# Side-chain preferences of a minibinder against acetate kinase

This site on bacterial acetate kinase poses a mixed chemical problem: exposed aromatic and aliphatic side chains lie among charged residues and open backbone groups. A binder must cover the nonpolar patches while compensating the polar groups that it separates from water. The starting design is a 94-residue minibinder that approaches mainly through its strands.

Target sequence: MDRLTPLAPLHQPRSLAPIRTLAALRPDLPQVGCFDTAFHQTIDPIVSRFALPRKYDAQGIRRYGFHGLSYEYIAGRLKAMSPALAAKRTIVAHLGNGASLCAMRDGRSFDTTMGFSALDGLVMGTRCGAIDPGVLLYFVLERGIAGEALQHMLYEESGLLGISGISGDMRTLEASDSPHAREAVELFAFRAAREAAALANTLGGLECLVFTAGIGERSAPVRKAICERLDWLGVAIDEPANAAHAEIISRPNSKVEIRVVATDEESIIARHTRMQGNA

Starting binder sequence: DSRTSVLFVGENDDDRVIVIVHVIIGEDGEALVIIEVRVRKNGDDDYDPISYPFFVPLSEVESDESLERLMREIAEELSKKYGVNLKLVAARRN

Predicted complex (target, then binder):
Amino acid sequence: MDRLTPLAPLHQPRSLAPIRTLAALRPDLPQVGCFDTAFHQTIDPIVSRFALPRKYDAQGIRRYGFHGLSYEYIAGRLKAMSPALAAKRTIVAHLGNGASLCAMRDGRSFDTTMGFSALDGLVMGTRCGAIDPGVLLYFVLERGIAGEALQHMLYEESGLLGISGISGDMRTLEASDSPHAREAVELFAFRAAREAAALANTLGGLECLVFTAGIGERSAPVRKAICERLDWLGVAIDEPANAAHAEIISRPNSKVEIRVVATDEESIIARHTRMQGNA
Amino acid sequence: DSRTSVLFVGENDDDRVIVIVHVIIGEDGEALVIIEVRVRKNGDDDYDPISYPFFVPLSEVESDESLERLMREIAEELSKKYGVNLKLVAARRN
Repeated sequence: MDRLTPLAPLHQPRSLAPIRTLAALRPDLPQVGCFDTAFHQTIDPIVSRFALPRKYDAQGIRRYGFHGLSYEYIAGRLKAMSPALAAKRTIVAHLGNGASLCAMRDGRSFDTTMGFSALDGLVMGTRCGAIDPGVLLYFVLERGIAGEALQHMLYEESGLLGISGISGDMRTLEASDSPHAREAVELFAFRAAREAAALANTLGGLECLVFTAGIGERSAPVRKAICERLDWLGVAIDEPANAAHAEIISRPNSKVEIRVVATDEESIIARHTRMQGNA
Repeated sequence: DSRTSVLFVGENDDDRVIVIVHVIIGEDGEALVIIEVRVRKNGDDDYDPISYPFFVPLSEVESDESLERLMREIAEELSKKYGVNLKLVAARRN
């Protein structure tokens, strides 16, 4: 985005209500809930730092993370289920059209796969996720690809769509006979499992794995593929329970409890709206 | 770091759009703006966030008036892009 390409004219007649609400913002306002990236403010600076010259970190170029509304909801659900469950070293997999993982304990974020932007991390419907920054330099310096064209390719032409050549929609790919669709689904599950192992390292182990969002709640094959790649961590999926989309899909002997929990970002948005209106 | 976050919501017949704007004032006298756009199309079960990070001069966010202007500009541009009327529904300052 070219910095909100042409922001003229600032004085056109419009509703003043949003402006007055924003102008009433006070540093002393009660801090209620988390807005998406704010959920991840609890991440230790060493986890959020990029290995760039220090001045860029001072400018705020670091990991922020996303899906915070979803993770806030799941954190609340785990606590409501039991304090013991909420205390587990947990990875929540928000697997929708956008996808990320969050390392969580006691309702706090310790690590997450999206970074400075929502482009980073997992393979997504049309987004590439994490790639070697040298590929980006090659495209710019040797192939002369303009920044806007590169942004379009990475955000809109990549991911499940780019790999499959068919669709960014997991349901469509799972129904396809195409070998490229199978490859796209396999890569999706592989990258999710790889990043889960990295987040388990940040937690110092793994005790709970939660699947949520569109793909996470509805695709037994994707959940199975991810869990099988994590068996070395003690993840053991119960295939009949997984096929039935049960709340608990881990075997009784699994060292890692595996759950499917529906997320509800709208309820979190509604809560924040009510609190702001009552303030 | 100082952070202001603003939540906008809008919808039309086909889509529900949520916009979260984060303004982060760091130590170096510039402000980082992160615009998160989340669109849920008819038939979809979840949102798909896209982010637009960019820097602005501190003068664009240092007063309530300039910050309001910036937020209005962002809401207007994205309302046009997504065909919705984005309304301010929440704000928070750290």

All structures and binding effects described here are computed, not measured. Each candidate is compared with the parent sequence, the best design up to that point.

## 1. p.Arg92Tyr

The predicted effect of p.Arg92Tyr, in strand 5, is positive. Arginine hydrogen-bonds to the backbone of target Gly33, whereas tyrosine lies along target Gln31, Val32, Gly33 and Phe35 and hydrogen-bonds to His272. A ring with a polar tip plausibly suits this partly nonpolar patch, although the binder also moves and loses contacts elsewhere. The substitution is carried forward.

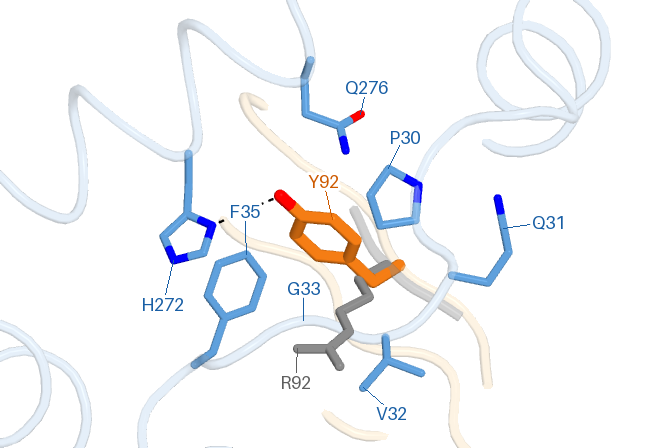
The p.Arg92Tyr site, with the old side chain gray, the new one orange, and target residues including Phe35 and His272 blue. Only one of the repeated predictions is pictured each time, with dashes for its possible hydrogen bonds; the text follows the consensus of the predictions, so the two can differ.

## 2. p.Arg72Ser and p.Leu88Tyr

Together, p.Arg72Ser in helix 2 and p.Leu88Tyr in strand 5 have a negative predicted effect. Serine gives up arginine's contact with target Pro13, while tyrosine reaches target Leu22 from a previously unengaged position. The lost contact or the accompanying repositioning may outweigh that gain, but neither substitution is tested alone.

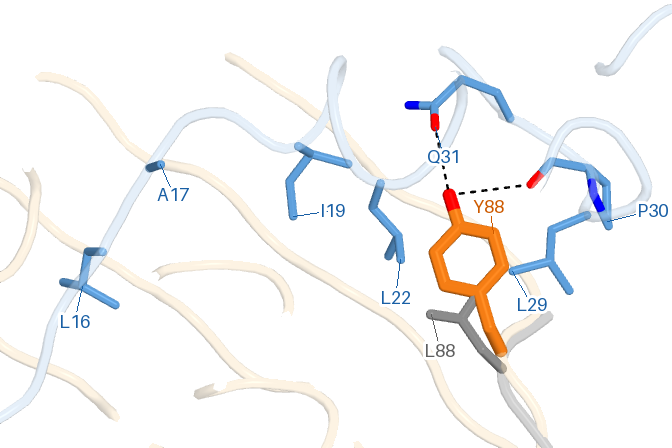
Binder p.Leu88Tyr with target Leu16, Ile19 and Leu22.

## 3. p.Asp64Asn

For p.Asp64Asn, in helix 2, the predicted effect is neutral. Aspartate only grazes target Arg20, and asparagine only grazes target Ala23 and Leu25, so this peripheral charge appears to matter little. The parent sequence is retained.

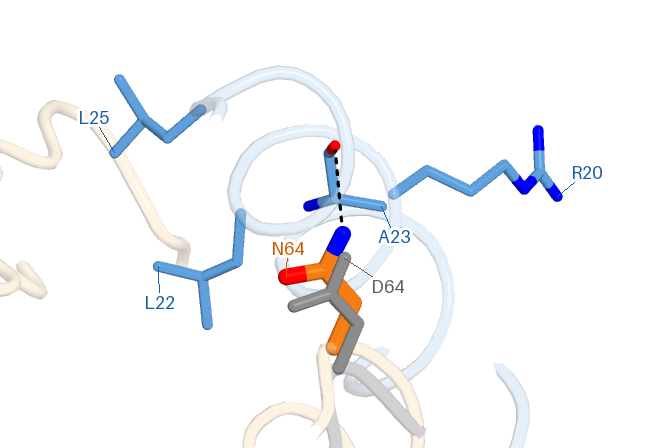
Binder p.Asp64Asn with target Arg20, Ala23 and Leu25.

## 4. p.Ile50Gln, p.Phe55Leu, p.Glu77Tyr and p.Tyr92Leu

This candidate combines p.Ile50Gln and p.Phe55Leu in strand 4, p.Glu77Tyr in helix 2 and p.Tyr92Leu, with a neutral predicted effect. Binder position 50 remains marginal. Leu55 loses phenylalanine's contacts with target Gln59 and Ile61, and Leu92 keeps target Phe35 but cannot hydrogen-bond to His272. New contacts from Tyr77 to target Leu4 and Leu7 may offset these losses. None of the substitutions is kept.

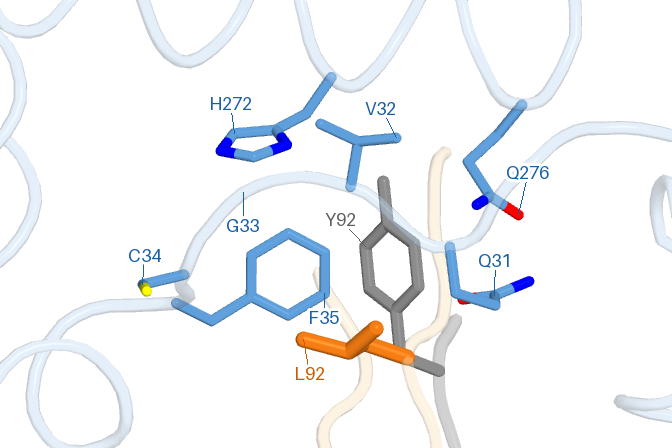
Binder p.Tyr92Leu with target Cys34, Phe35 and His272.

## 5. p.Glu36Ala

In strand 3, p.Glu36Ala has a positive predicted effect. The binder's glutamate holds a negative charge close to target Asp36. Alanine removes that charge while preserving contact with target Phe66. Relief of repulsion is the likely explanation, although neighbouring contacts also rearrange. Ala36 enters the parent sequence.

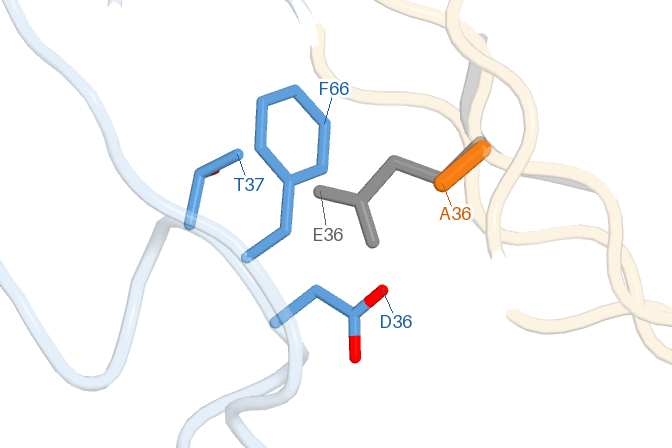
Binder p.Glu36Ala with target Asp36, Thr37 and Phe66.

## 6. p.Ser51Asp

The predicted effect is negative for p.Ser51Asp, in strand 4. Aspartate keeps serine's contacts with target Phe66 and Ser117 and adds hydrogen bonds to target Tyr155 and the Ala118 backbone. These local gains do not explain the result. Possible costs are stripping water from the carboxylate and a lost hydrogen bond between binder His22 and the target Phe35 backbone.

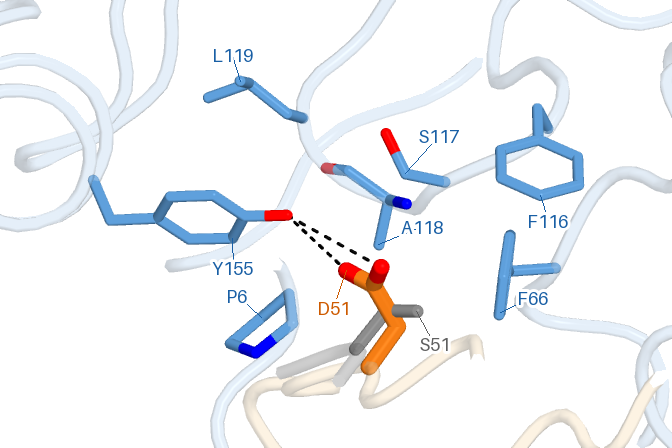
Binder p.Ser51Asp with target Phe66, Ser117, Ala118 and Tyr155.

## 7. p.Ser5Leu, p.Ala36Leu, p.Leu88Trp and p.Asn94Thr

The strand substitutions p.Ser5Leu, p.Ala36Leu, p.Leu88Trp and p.Asn94Thr have a strongly negative predicted effect. Leu5 adds contact with target Ala38, and Leu36 presses against target Asp36. Trp88 exchanges target Pro18 and Ile19 for Leu16 and Ala17, while Thr94 preserves a hydrogen bond to target Gln41. The added bulk may displace the sheet, since binder His22 loses target Phe35, but no single substitution can be blamed.

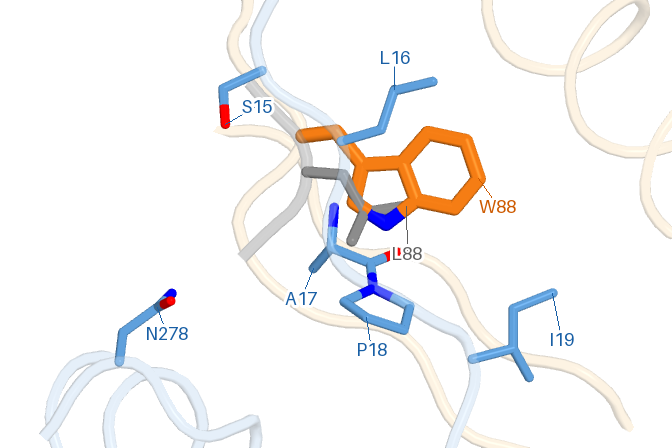
Binder p.Leu88Trp with target Leu16, Ala17, Pro18 and Ile19.

## 8. p.His22Glu and p.Pro49Leu

Pairing p.His22Glu in strand 2 with p.Pro49Leu in strand 4 gives a positive predicted effect. Glu22 retains histidine's hydrogen bond to target Thr37 and trades a backbone bond at target Phe35 for bonds at Asp36 and Thr37. Backbone NH groups are natural partners for a carboxylate. Leu49 keeps proline's contacts with target Phe66, His67 and Arg127. Both substitutions are carried forward, with their separate contributions unresolved.

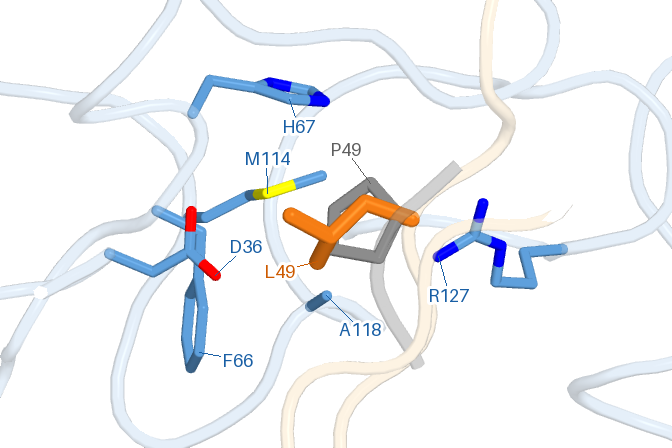
Binder p.Pro49Leu with target Phe66, His67 and Arg127.

## 9. p.Leu49Ile and p.Leu67Met

With p.Leu49Ile in strand 4 and p.Leu67Met in helix 2, the predicted effect is negative. Isoleucine retains target His67 and Arg127 but loses Phe66, perhaps because it branches closer to the backbone than leucine. Neither residue at binder position 67 engages the target consistently, making position 49 the likelier cause.

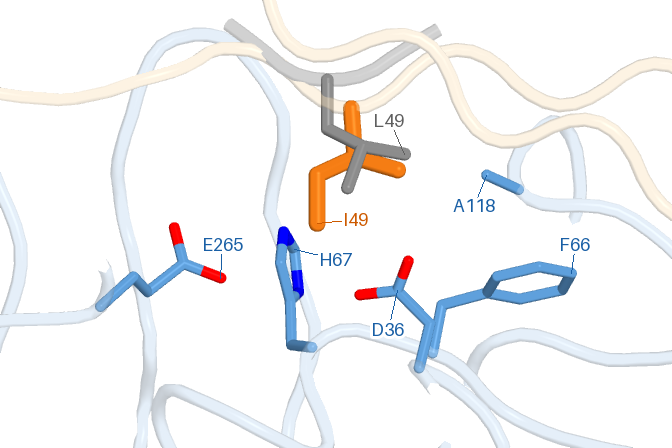
Binder p.Leu49Ile with target Phe66 and His67.

## 10. p.Phe55Trp and p.Arg93Met

The combination of p.Phe55Trp in strand 4 and p.Arg93Met in strand 5 has a negative predicted effect. Tryptophan meets the same target residues as phenylalanine, Gln59 and Ile61. Methionine reaches target Ile19 and Arg20, whereas arginine has no lasting partner. The binder moves, but the contacts offer no clear explanation.

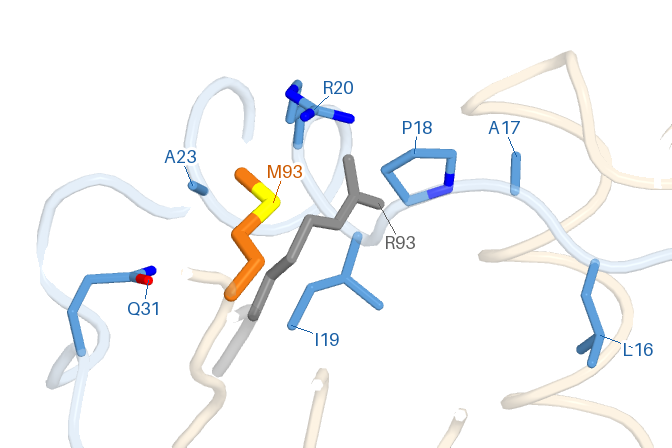
Binder p.Arg93Met with target Ile19 and Arg20.

## 11. p.Leu67Met and p.Arg93Leu

The predicted effect of p.Leu67Met with p.Arg93Leu is neutral. Met67 again finds no stable partner from helix 2, and Leu93 in strand 5 merely brushes target Ile19. The interface appears to gain little from either, and neither is kept.

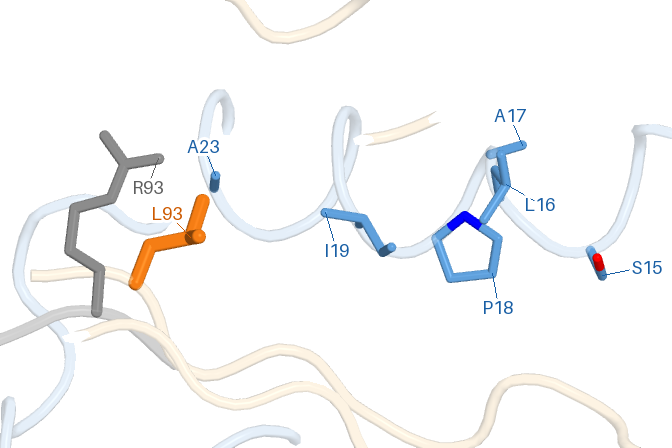
Binder p.Arg93Leu with target Pro18 and Ile19.

## 12. p.Ser51Asp and p.Pro53Gln

In strand 4, p.Ser51Asp and p.Pro53Gln together have a positive predicted effect. Asp51 keeps serine's bond to the target Ala118 backbone and adds one to target Tyr155. Gln53 retains proline's contacts with target Phe116 and Ser117 and adds a hydrogen bond to the Phe116 backbone.

Because Asp51 alone is unfavorable in candidate 6, the benefit may come from Gln53, from the pairing, or from intervening changes to the parent sequence. Both substitutions are adopted.

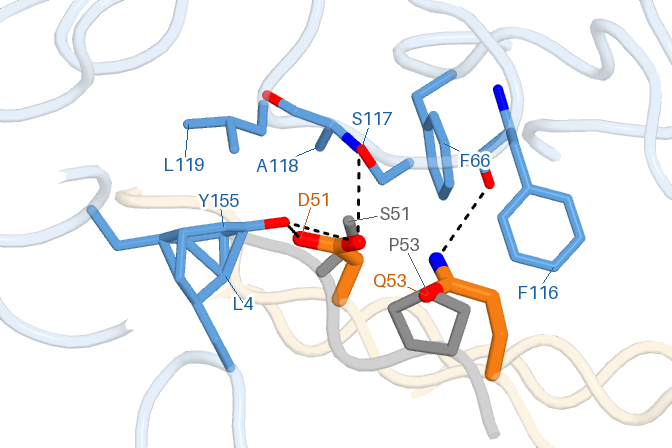
Binder p.Ser51Asp and p.Pro53Gln with target Phe116, Ser117, Ala118 and Tyr155.

## 13. p.Glu76Asp

Shortening a helix 2 side chain through p.Glu76Asp has a neutral predicted effect. A glancing contact with target Pro13 gives way to contact with target Ser15. The charge is conserved and the exchange seems inconsequential, so the parent sequence stands.

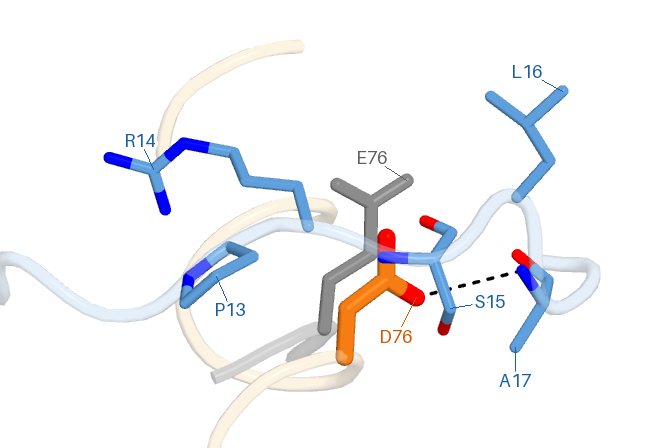
Binder p.Glu76Asp with target Pro13 and Ser15.

## 14. p.Arg3Lys and p.Gln53Leu

For p.Arg3Lys in strand 1 with p.Gln53Leu in strand 4, the predicted effect is negative. Lysine keeps arginine's hydrogen bond to target Gln41 but loses the one to Thr37. Leucine stays against target Phe116 without bonding to its backbone, although it gains a main-chain bond to target Leu7. Either lost bond could contribute, as could the loss of target Phe35 by binder Leu7 and Ile20.

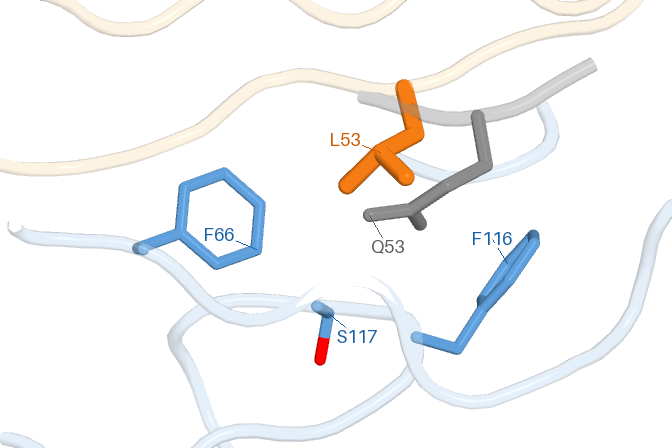
Binder p.Gln53Leu with target Phe66, Phe116 and Ser117.

## 15. p.Leu7Met, p.Ala36Pro, p.Arg38Tyr and p.Asp45Leu

This candidate carries p.Leu7Met in strand 1, p.Ala36Pro and p.Arg38Tyr in strand 3, and p.Asp45Leu in a loop, and its predicted effect is positive. Tyr38 replaces arginine's salt bridges to target Asp36 and Glu265 with hydrogen bonds to Asp36 and the backbone of target Gly68 and Leu69. Pro36 keeps target Phe66 and adds an uncharged contact with Asp36. Met7 preserves contacts with target Phe35 and Ile269, while Leu45 forfeits a salt bridge to target Arg218.

A closer fit around target Asp36 may outweigh the lost ion pairs, though no substitution is isolated. All four are carried forward.

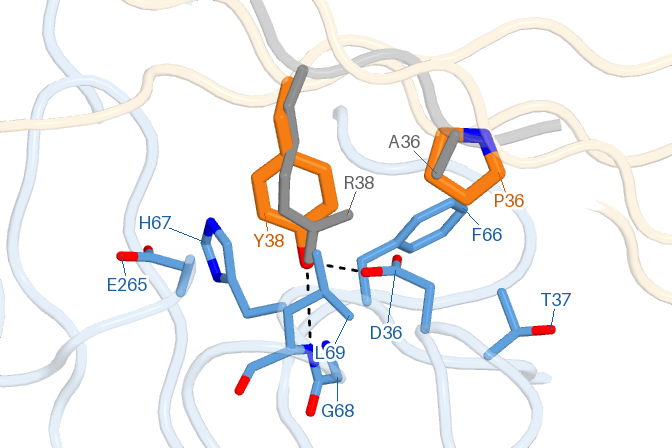
Binder p.Arg38Tyr and p.Ala36Pro with target Asp36, Phe66, Gly68, Leu69 and Glu265.

## 16. p.Leu67Lys and p.Arg72Lys

The helix 2 substitutions p.Leu67Lys and p.Arg72Lys are neutral in predicted effect. Binder position 67 remains unengaged, and Lys72 rests against target Pro13 and Leu16, which arginine only skims. This edge of the interface appears tolerant, and the parent sequence is unchanged.

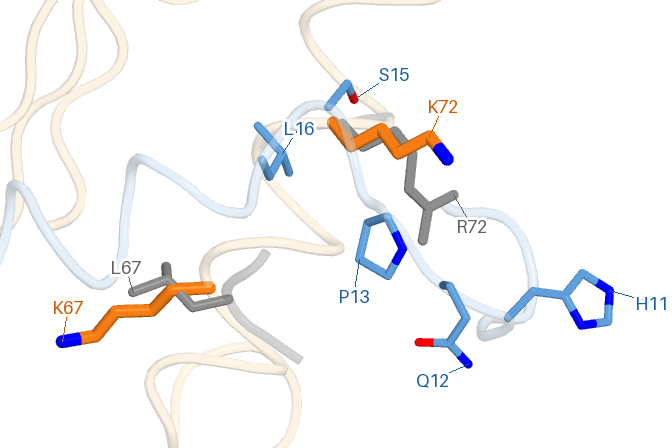
Binder p.Arg72Lys and p.Leu67Lys with target Gln12, Pro13 and Leu16.

## 17. p.Tyr92Arg

The reversion p.Tyr92Arg, in strand 5, has a neutral predicted effect. Like tyrosine, arginine now contacts target Gly33 and Phe35 and hydrogen-bonds to His272, a bond it lacks in the starting design. Reaching His272 may therefore matter more than having a ring. Tyr92 stays.

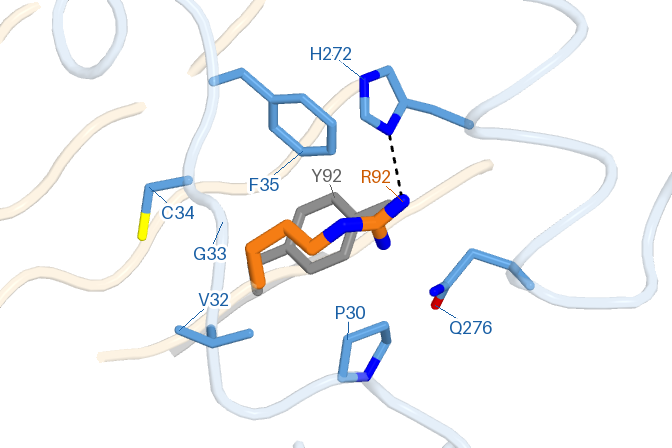
Binder p.Tyr92Arg with target Gly33, Phe35 and His272.

## The final design and the target's preferences

Candidate 15 is the best overall, with a confidently modelled interface and a large predicted improvement over the start. It carries p.Leu7Met, p.His22Glu, p.Glu36Pro, p.Arg38Tyr, p.Asp45Leu, p.Pro49Leu, p.Ser51Asp, p.Pro53Gln and p.Arg92Tyr.

Final binder sequence: DSRTSVMFVGENDDDRVIVIVEVIIGEDGEALVIIPVYVRKNGDLDYDLIDYQFFVPLSEVESDESLERLMREIAEELSKKYGVNLKLVAAYRN

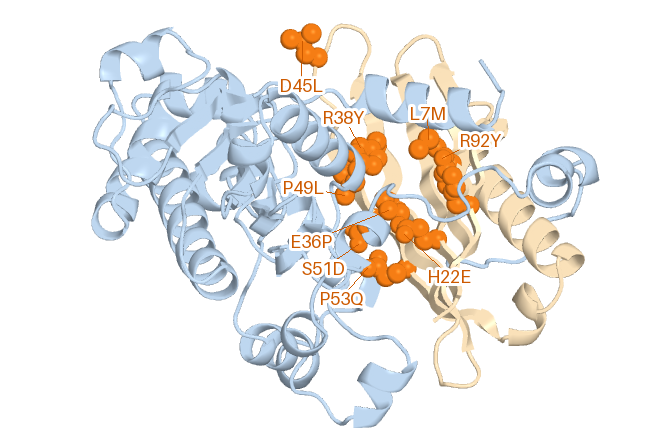
The final complex, with the target pale blue, the binder pale orange and side chains that differ from the start as orange spheres.

The predictions favor a sheet that covers the target's aromatic residues with nonpolar side chains: binder Met7 and Ile20 on Phe35, Leu32 and Ile34 on Tyr64, and Pro36 and Leu49 on Phe66. Binder position 36 does best small and uncharged.

Around this core, they favor hydrogen-bonding side chains, several of which reach the target backbone. These are binder Arg3 and Glu22 at target Thr37, Tyr38 at target Asp36, Gly68 and Leu69, Asp51 together with Gln53 along target Phe116 to Ala118, and tyrosine or arginine at position 92 beside target His272. Most of this evidence comes from combined substitutions.

The predictions disfavor glutamate at binder position 36 and Asp51 introduced alone. Less certainly, they disfavor isoleucine at 49, losing the hydrogen bonds at 3 and 53, and enlarging several sheet residues at once. Changes confined to helix 2 bring no predicted gain.